Target, an oxidoreductase-like protein from Lasiosphaeriaceae: MGLLGFFGQSEADKRATEIRTGTVAPKRAERQRCWEARDGFFACLDAHEIIDPVKDEKAAGRACAKENVKFEQDCAREWVTYFKKWRVQDIRKRARLEALQAQGATKMDVNSDFAARR

Starting nanobody, numbered sequentially along the chain: QVQLVESGGGLVQPRGSLRLSCAASGFTSSISLVSWYRQAPGKEREMVSTIFIDFDDTNYSDSVKGRFTISRDNAKNTVYLHMNSLKPEDTAVYYCNADYGPDSPWGQGTQVTVSS

Predicted complex (target, then binder):
């Protein structure tokens, strides 16, 4: 990358750092990039059958490093932490619902709206 | 849909205290994460504090750490921001927001003014 190209990227890098550290709240487009990056990382984890990228950090890093780097670059640090924890809970919730359905239990009212998926 | 309504703002003197409330409304929703932000005149909105409701875990920006405490009341479906040792630089409109996705709307906010 040339010095002139780096100058333009330096401004974008400053904004990304401000978002990651919470110095500024992300605007709508920046939130969209964060959610897309999360989805890309989670899709990679799914493809490699990794549930918990924190407990299995080495396996996730070997298989999905590029996706995790983009996720961590595009989202606030606190949101990255939250989404990684949320993934584990979401997978466990879906597994519990499937087990209850297999037993013929009345379908539980799962919060399928916002928090369960996002 | 969930709507978040901020309240509890007001005019306070330096070193004073104030409690902000973030009340959720909506029949079918649950909230897993709530963040407080603030926006001072002429500045961009910045993060203040986050509570991860499912984990009872909290985070604070460096500018408020040790002075502000975020908490929740499950019975009232409400998140609080307890602000102590207030400074003039804490003057801002305070907003709460939840994990609805990239399009989660901002509320009207609640004005906190710390006299100089």
């Amino acid at each position: 990358m040339g010095l002139l190209g780096f100058f333009g990227q330096s401004e974008a890098d400053k904004r990304a750092t401000e978002i990651r550290t919470g110095t500024v709240a992300p605007k709508r487009a920046e939130r969209q990039r964060c959610w897309e990056a999360r989805d890309g990382f989670f899709a990679c984890l799914d493809a490699h059958e990794i549930i918990d990228p924190v407990k299995d950090e080495k396996a996730a890093g070997r298989a999905c490093a590029k996706e995790n780097v983009k996720f961590e670059q595009d989202c606030a640090r606190e949101w990255v932490t939250y989404f990684k924890k949320w993934r584990v809970q979401d997978i466990r919730k879906r597994a519990r619902l499937e087990a209850l359905q297999a037993q013929g239990a009345t379908k539980m009212d799962v919060n399928s709206d916002f928090a369960a998926r996002r | 849909q969930v709507q978040l309504v901020e309240s509890g703002g007001g005019l306070v003197q330096p070193r004073g205290s104030l409690r902000l409330s973030c009340a959720a409304s909506g029949f079918t929703s649950s909230i897993s994460l709530v963040s407080w932000y603030r926006q001072a005149p002429g500045k961009e909105r910045e993060m203040v504090s986050t509570i991860f409701i499912d984990f009872d875990d909290t985070n604070y920006s460096d500018s408020v750490k040790g002075r502000f405490t975020i908490s929740r009341d499950n019975a009232k479906n409400t998140v609080y921001l307890h602000m102590n040792s207030l400074k003039p630089e804490d003057t801002a409109v305070y907003y709460c927001n939840a994990d609805y996705g990239p399009d989660s709307p901002w509320g009207q906010g609640t004005q906190v003014t710390v006299s100089s």

All structures and binding effects here were model predictions, and experiments might show otherwise.

## Mutant 1

Per the model, changing the binder's Leu33 to Glu, Ser35 to Tyr and Phe52 to Tyr probably lowered affinity. In CDR1, Leu33 had rested against target Trp79 and Tyr82, and Ser35 had grazed Trp79. In CDR2, Phe52 had met target Glu78 and Tyr82. The mutant could not be placed reliably, so its contacts were unknown, though a charge beside those aromatic rings may have been costly. The starting sequence remained the working design.

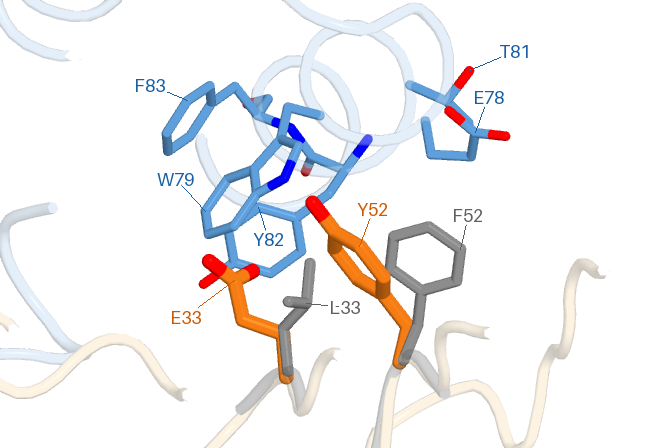
Phe52 to Tyr and Leu33 to Glu, overlaid on the earlier pose, with old side chains gray, new ones orange and target residues, including Glu78, Trp79 and Tyr82, blue. Dashes in these pictures mark polar contacts in a single prediction; only those that persist from model to model count as bonds in the text.

## Mutant 2

A mutant carrying Thr28 to Ile, Ser32 to Phe and Asp99 to Phe was set against the working design, and its predicted binding was superior. The pose shifted. In CDR1, Ser32 had touched only target Tyr82, whereas Phe32 lay against Trp35, Tyr82 and Phe83 and made a backbone hydrogen bond to Tyr82. Ile28 reached target Ser112 and Arg117, where threonine had lacked a steady partner. In CDR3, Phe99 kept the contact with target Trp79 and added Arg31, while binder Leu33 lost target Tyr82.

Covering the target's aromatic patch with rings plausibly helped, though no mutation could be credited alone. All three were carried forward.

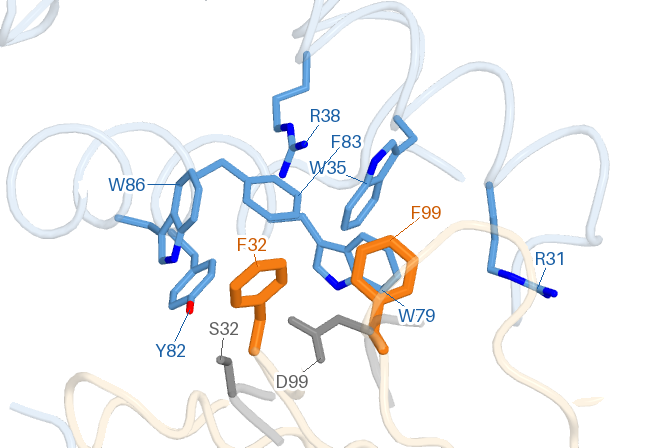
Ser32 to Phe and Asp99 to Phe near target Trp35, Trp79 and Tyr82, with the old binder overlaid on the new pose.

## Mutant 3

It seemed from the model that Asp54 to Leu and Asp57 to Glu, both in CDR2, left affinity higher. Asp54 had hydrogen-bonded to target Tyr82 and Arg118, while Leu54 nestled against Tyr82, Trp86 and Gln89. Glu57 preserved the salt bridge to target Lys85. A nonpolar side chain probably suited the rings around position 54 better than a carboxylate, although the longer acid at 57 may also have contributed. Both mutations joined the working design.

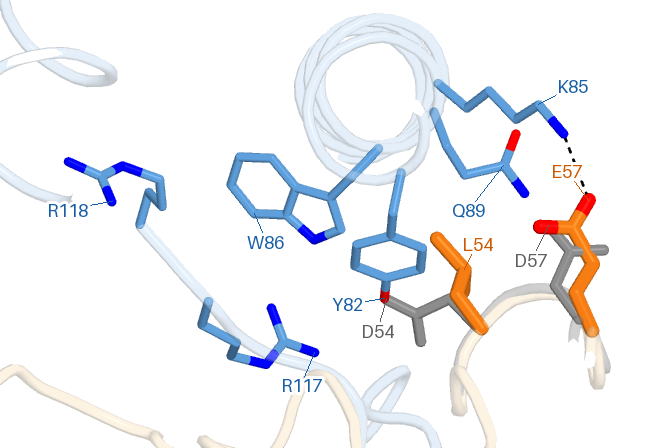
Asp54 to Leu and Asp57 to Glu beside target Tyr82, Lys85, Trp86 and Gln89.

## Mutant 4

In our computational screen, Pro102 to Tyr was predicted to weaken binding greatly. This CDR3 proline had fitted against Arg31, Gln32 and Trp35 on a target helix, with a backbone hydrogen bond to Arg31. No dependable pose emerged with tyrosine. Proline's compact, rigid ring may have both matched the helix surface and held the loop in shape. It was retained.

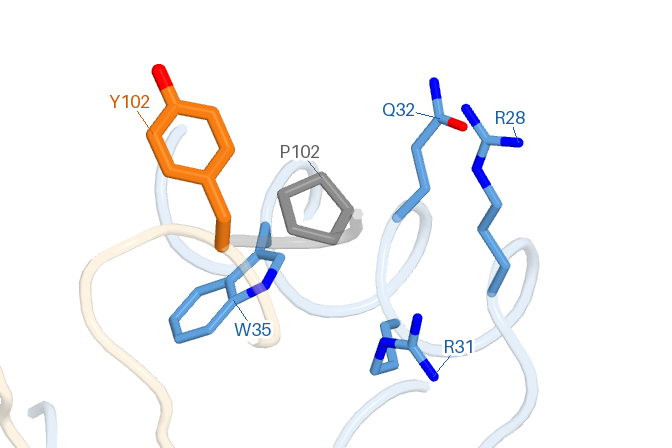
Pro102 to Tyr, overlaid on the earlier pose near target Arg31, Gln32 and Trp35.

## Mutant 5

With Phe32 to Ile, Gly101 to Val and Asp103 to Tyr applied, predicted binding was sharply reduced. Phe32 had sat among target Trp35, Tyr82, Phe83 and Trp86. In CDR3, Gly101 had brushed target Arg31 and Trp35, and Asp103 had formed a salt bridge with Arg28. The new complex was too uncertain to distinguish lost aromatic packing from loop strain or a missing charge. None of the mutations was kept.

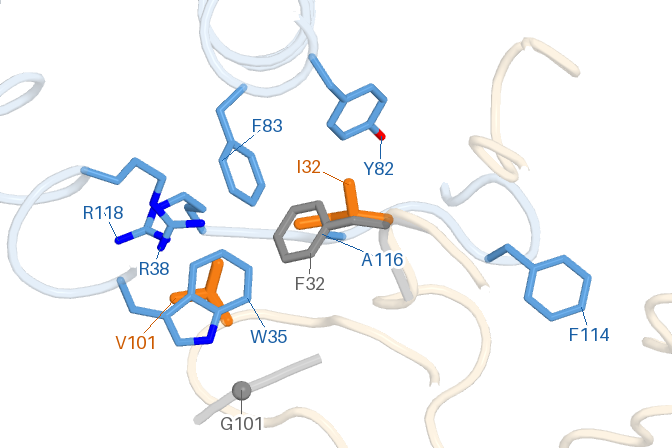
Phe32 to Ile and Gly101 to Val, overlaid on the earlier pose near target Trp35, Tyr82 and Phe83.

## Mutant 6

Per the model, Ser29 to Met, Glu57 to Asp and Pro102 to Gln probably lowered affinity by a wide margin. Ser29 in CDR1 had only skimmed target Ser112 and Arg117, and aspartate at 57 had paired with target Lys85 in earlier designs. Removing proline from the target helix was therefore the likeliest cause, although there was no trustworthy pose to check. The working design stood.

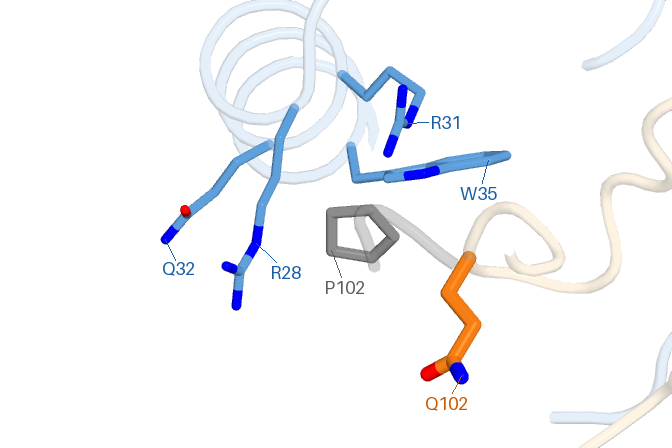
Pro102 to Gln, overlaid on the earlier pose beside target Arg31, Gln32 and Trp35.

## Mutant 7

The Pro102 to Arg mutant was compared with the working design, and its computed binding was far inferior. Its position on the target was unresolved. Target Arg28 and Arg31 might have repelled the new charge, but neutral tyrosine had also fared badly, so loss of proline's shape was the simpler inference. Proline stayed.

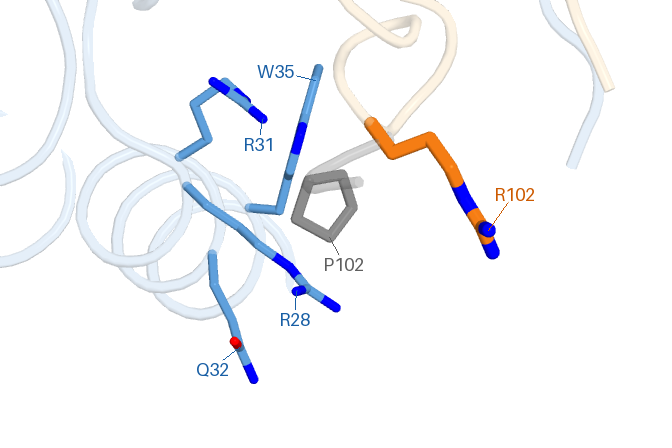
Pro102 to Arg, overlaid on the earlier pose near target Arg28, Arg31 and Trp35.

## Mutant 8

It appeared that Pro102 to Val with Asp103 to Gly left predicted affinity much lower. The original pair had supplied the helix contact and the salt bridge to target Arg28, and the new pair gave no credible complex. Valine's similar size hinted that nonpolar bulk could not replace proline, though glycine may also have loosened the loop. Both were dropped.

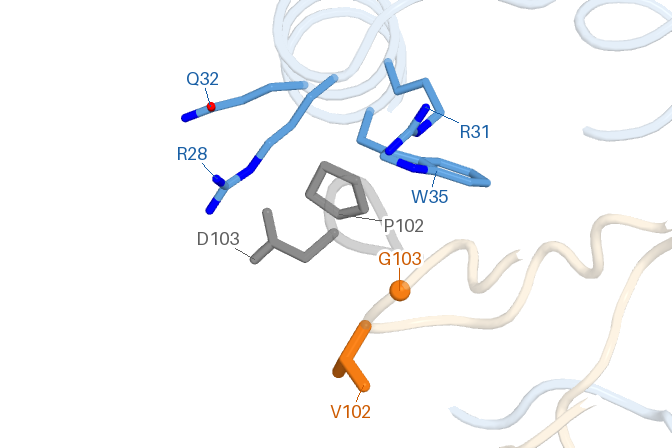
Pro102 to Val and Asp103 to Gly, overlaid on the earlier pose near target Arg28, Arg31 and Trp35.

## Mutant 9

In our screen, Phe99 to Met with Asp103 to Asn was predicted to leave binding about unchanged. Met99 still touched target Arg31 and Trp79 but no longer Pro26, and Asn103 gave up the Arg28 salt bridge without finding a steady partner. Binder Ala24, Ile31 and Ile53 also lost target Phe114. Unless the mutations offset each other, the salt bridge was dispensable and methionine was an adequate nonpolar substitute. The working design was left as it was.

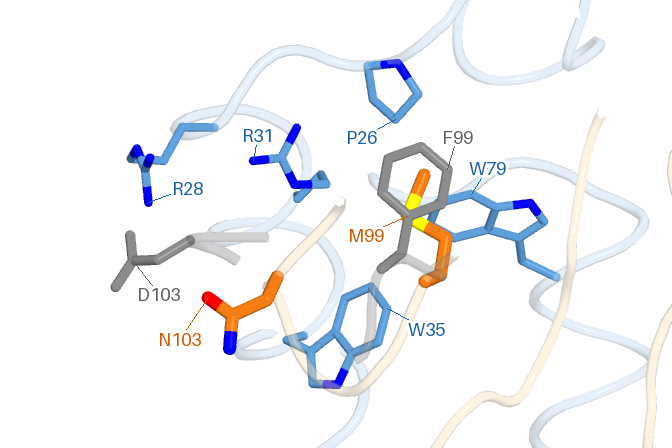
Phe99 to Met and Asp103 to Asn beside target Pro26, Arg28, Arg31 and Trp79.

## Mutant 10

With Phe32 to Ser and Pro102 to Gly applied, binding was expected to be greatly reduced. The mutations removed the rings that had met the target's aromatic patch and the helix bearing Arg31, and no reliable arrangement was found. Lost packing and a floppier CDR3 were both plausible causes. Neither mutation was adopted.

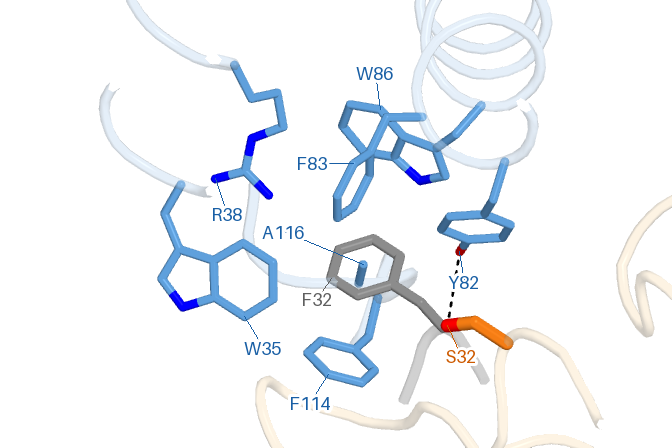
Phe32 to Ser among target Trp35, Tyr82, Phe83 and Trp86.

## Mutant 11

Per the model, reverting Phe32 to Ser, Leu54 to Asp and Phe99 to Asp probably lowered affinity steeply. In a shifted pose, Ser32 held only target Tyr82, and Asp54 scarcely reached Tyr82 and Trp86. Asp99 stayed against target Trp79 and gained a salt bridge to Arg31. That charge pair apparently could not repay the nonpolar contact lost across these positions. The reversions were discarded.

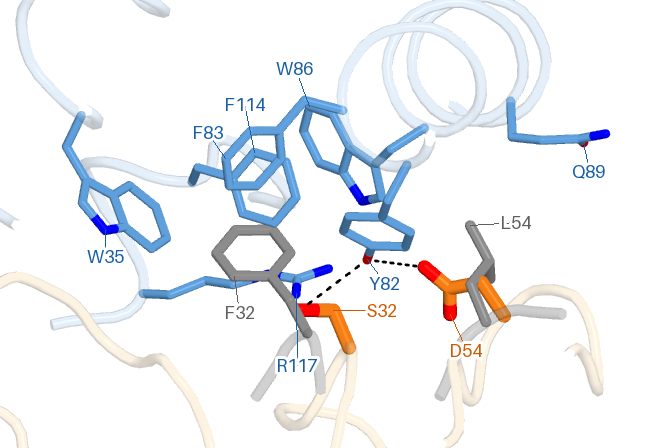
Phe32 to Ser and Leu54 to Asp near target Trp35, Tyr82, Trp86 and Gln89.

## Mutant 12

The Ile28 to Val mutant was set against the working design, and its modelled binding was inferior. Both side chains touched target Phe114, but binder Ala24 lost its contact with Phe114, and binder Pro102 no longer leaned on target Arg31. These indirect changes did not clearly explain the cost of trimming a methyl group. Ile28 was kept.

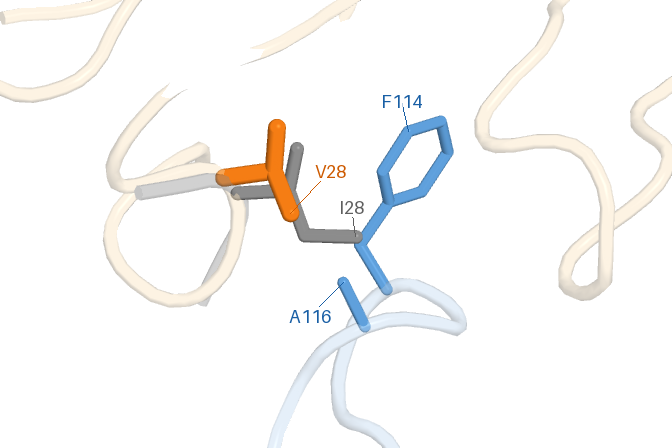
Ile28 to Val beside target Phe114 and Ala116.

## Mutant 13

It seemed that Leu33 to Phe left predicted affinity much higher. Leucine had reached only target Trp79, whereas phenylalanine spanned Trp79, Tyr82 and Phe83. The broader, flat ring probably filled this aromatic surface more completely. Binder Ala24, Ile31 and Ile53 lost target Phe114, suggesting that those contacts mattered less. Phe33 entered the working design.

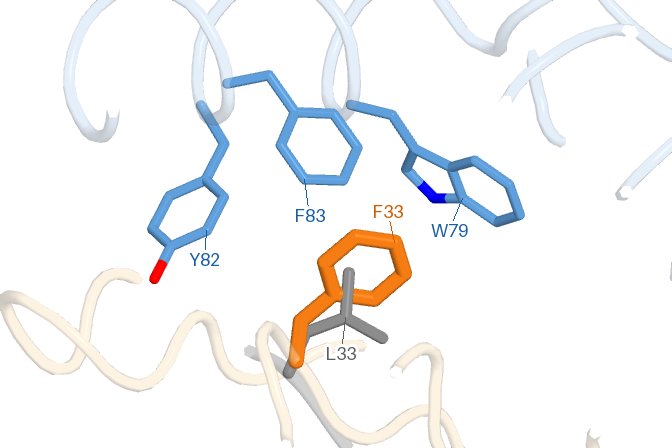
Leu33 to Phe against target Trp79, Tyr82 and Phe83.

## Mutant 14

In our screen, Asn59 to Tyr with Pro102 to Ser was predicted to weaken binding severely. Asn59 in CDR2 had made only glancing contact with target Glu78, while Pro102 had still lain against Arg31, Gln32 and Trp35. The mutant's contacts could not be established. The result matched the other proline replacements, though Tyr59 may have added to it. Neither was carried forward.

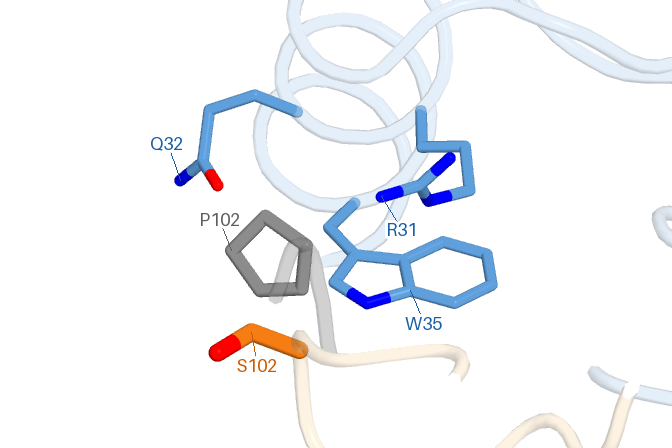
Pro102 to Ser beside target Arg31, Gln32 and Trp35.

## Mutant 15

With Phe32 to Tyr applied, predicted binding was roughly maintained. Tyr32 kept the contacts with target Trp35, Tyr82, Phe83 and Trp86 and added a hydrogen bond to Arg38. The ring seemed to be what counted, with the new bond perhaps only repaying the hydroxyl's lost bonds to water. Phe32 remained.

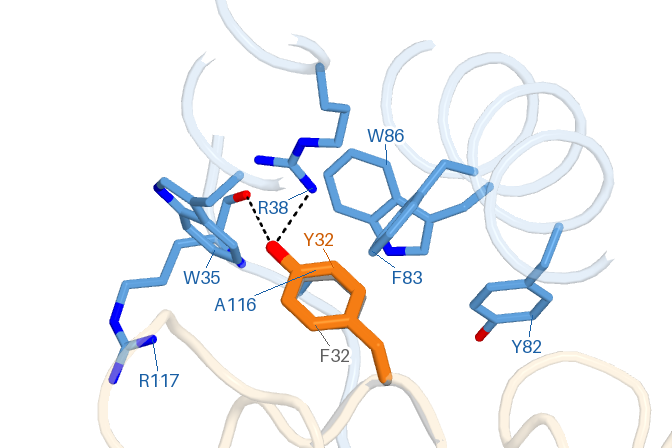
Phe32 to Tyr among target Trp35, Arg38, Tyr82, Phe83 and Trp86.

## Mutant 16

Per the model, Phe32 to Val, Phe99 to Trp and Asp103 to Tyr probably lowered affinity greatly. Val32 retained target Tyr82 and Phe83 but lost Trp35 and Trp86. Trp99 added target Cys34 and Phe83, and Tyr103 rested on Arg28 in place of the salt bridge. Since that bridge had seemed dispensable in mutant 9, the smaller residue at 32 or crowding at 99 was more suspect. The working design did not change.

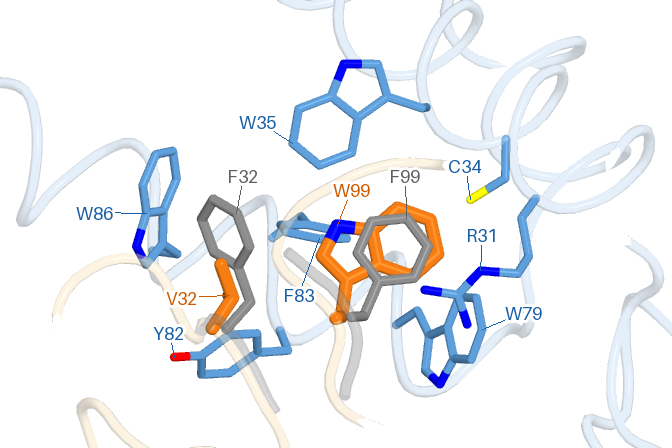
Phe99 to Trp and Phe32 to Val near target Cys34, Trp35, Trp79 and Phe83.

## Mutant 17

The mutant with Phe52 to Met and Ser104 to Val was compared with the working design, and its predicted binding was inferior. Met52 kept target Tyr82 but traded Glu78 and Trp79 for Lys85. In CDR3, Val104 made a backbone hydrogen bond to target Arg31, which serine had only grazed. Binder Thr50 and Asn59 gained contacts, but Phe32 lost target Trp35 and its hydrogen bond to Tyr82, and Phe33 lost target Phe83. Looser aromatic packing may have outweighed the gains. Neither mutation was kept.

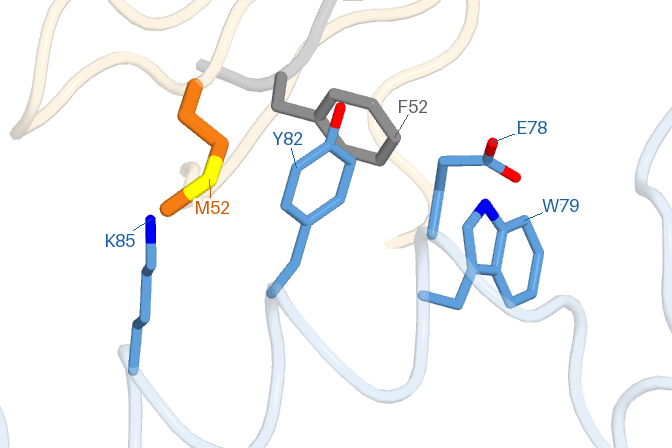
Phe52 to Met beside target Glu78, Trp79, Tyr82 and Lys85.

## Final design

Mutant 13 was the best overall, with predicted binding far better than the start and a confidently modelled interface. It carried Thr28 to Ile, Ser32 to Phe, Leu33 to Phe, Asp54 to Leu, Asp57 to Glu and Asp99 to Phe.

Final sequence: QVQLVESGGGLVQPRGSLRLSCAASGFISSIFFVSWYRQAPGKEREMVSTIFILFDETNYSDSVKGRFTISRDNAKNTVYLHMNSLKPEDTAVYYCNAFYGPDSPWGQGTQVTVSS

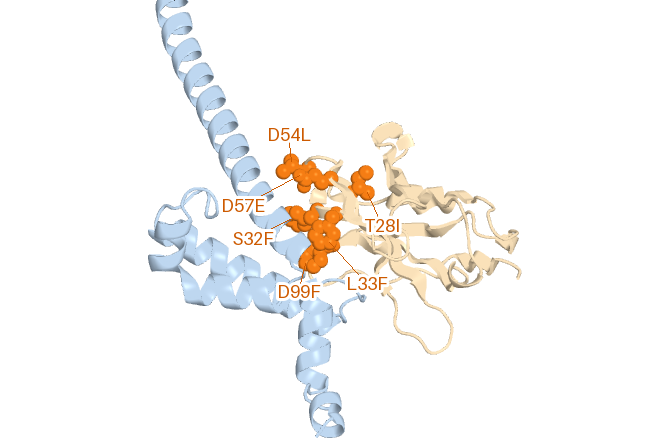
The whole final complex, with the target pale blue, the binder pale orange and side chains that differ from the start as orange spheres.

## What the predictions favored

The predictions favored nonpolar coverage of target Trp35, Trp79, Tyr82, Phe83 and Trp86. On the binder, that meant Phe at 33, the clearest single gain, along with Phe or Tyr at 32, Phe at 52, Leu at 54 and Phe or possibly Met at 99. The evidence for 52, 54 and 99 came only from combined mutations. Proline was strongly favored at 102, against target Arg31, Gln32 and Trp35, and Ile was preferred to Val at 28.

Around this core, binder Glu44, Glu57 and Asp103 paired with target Arg15, Lys85 and Arg28, respectively, though the last pair seemed optional. Framework Arg45 and Met47 made backbone hydrogen bonds to target Ala25 and Thr23, an arrangement no mutation probed directly.

The predictions argued against replacing binder Pro102, shrinking the ring at 32 or putting acidic side chains against the aromatic patch, even where a new polar contact formed in exchange.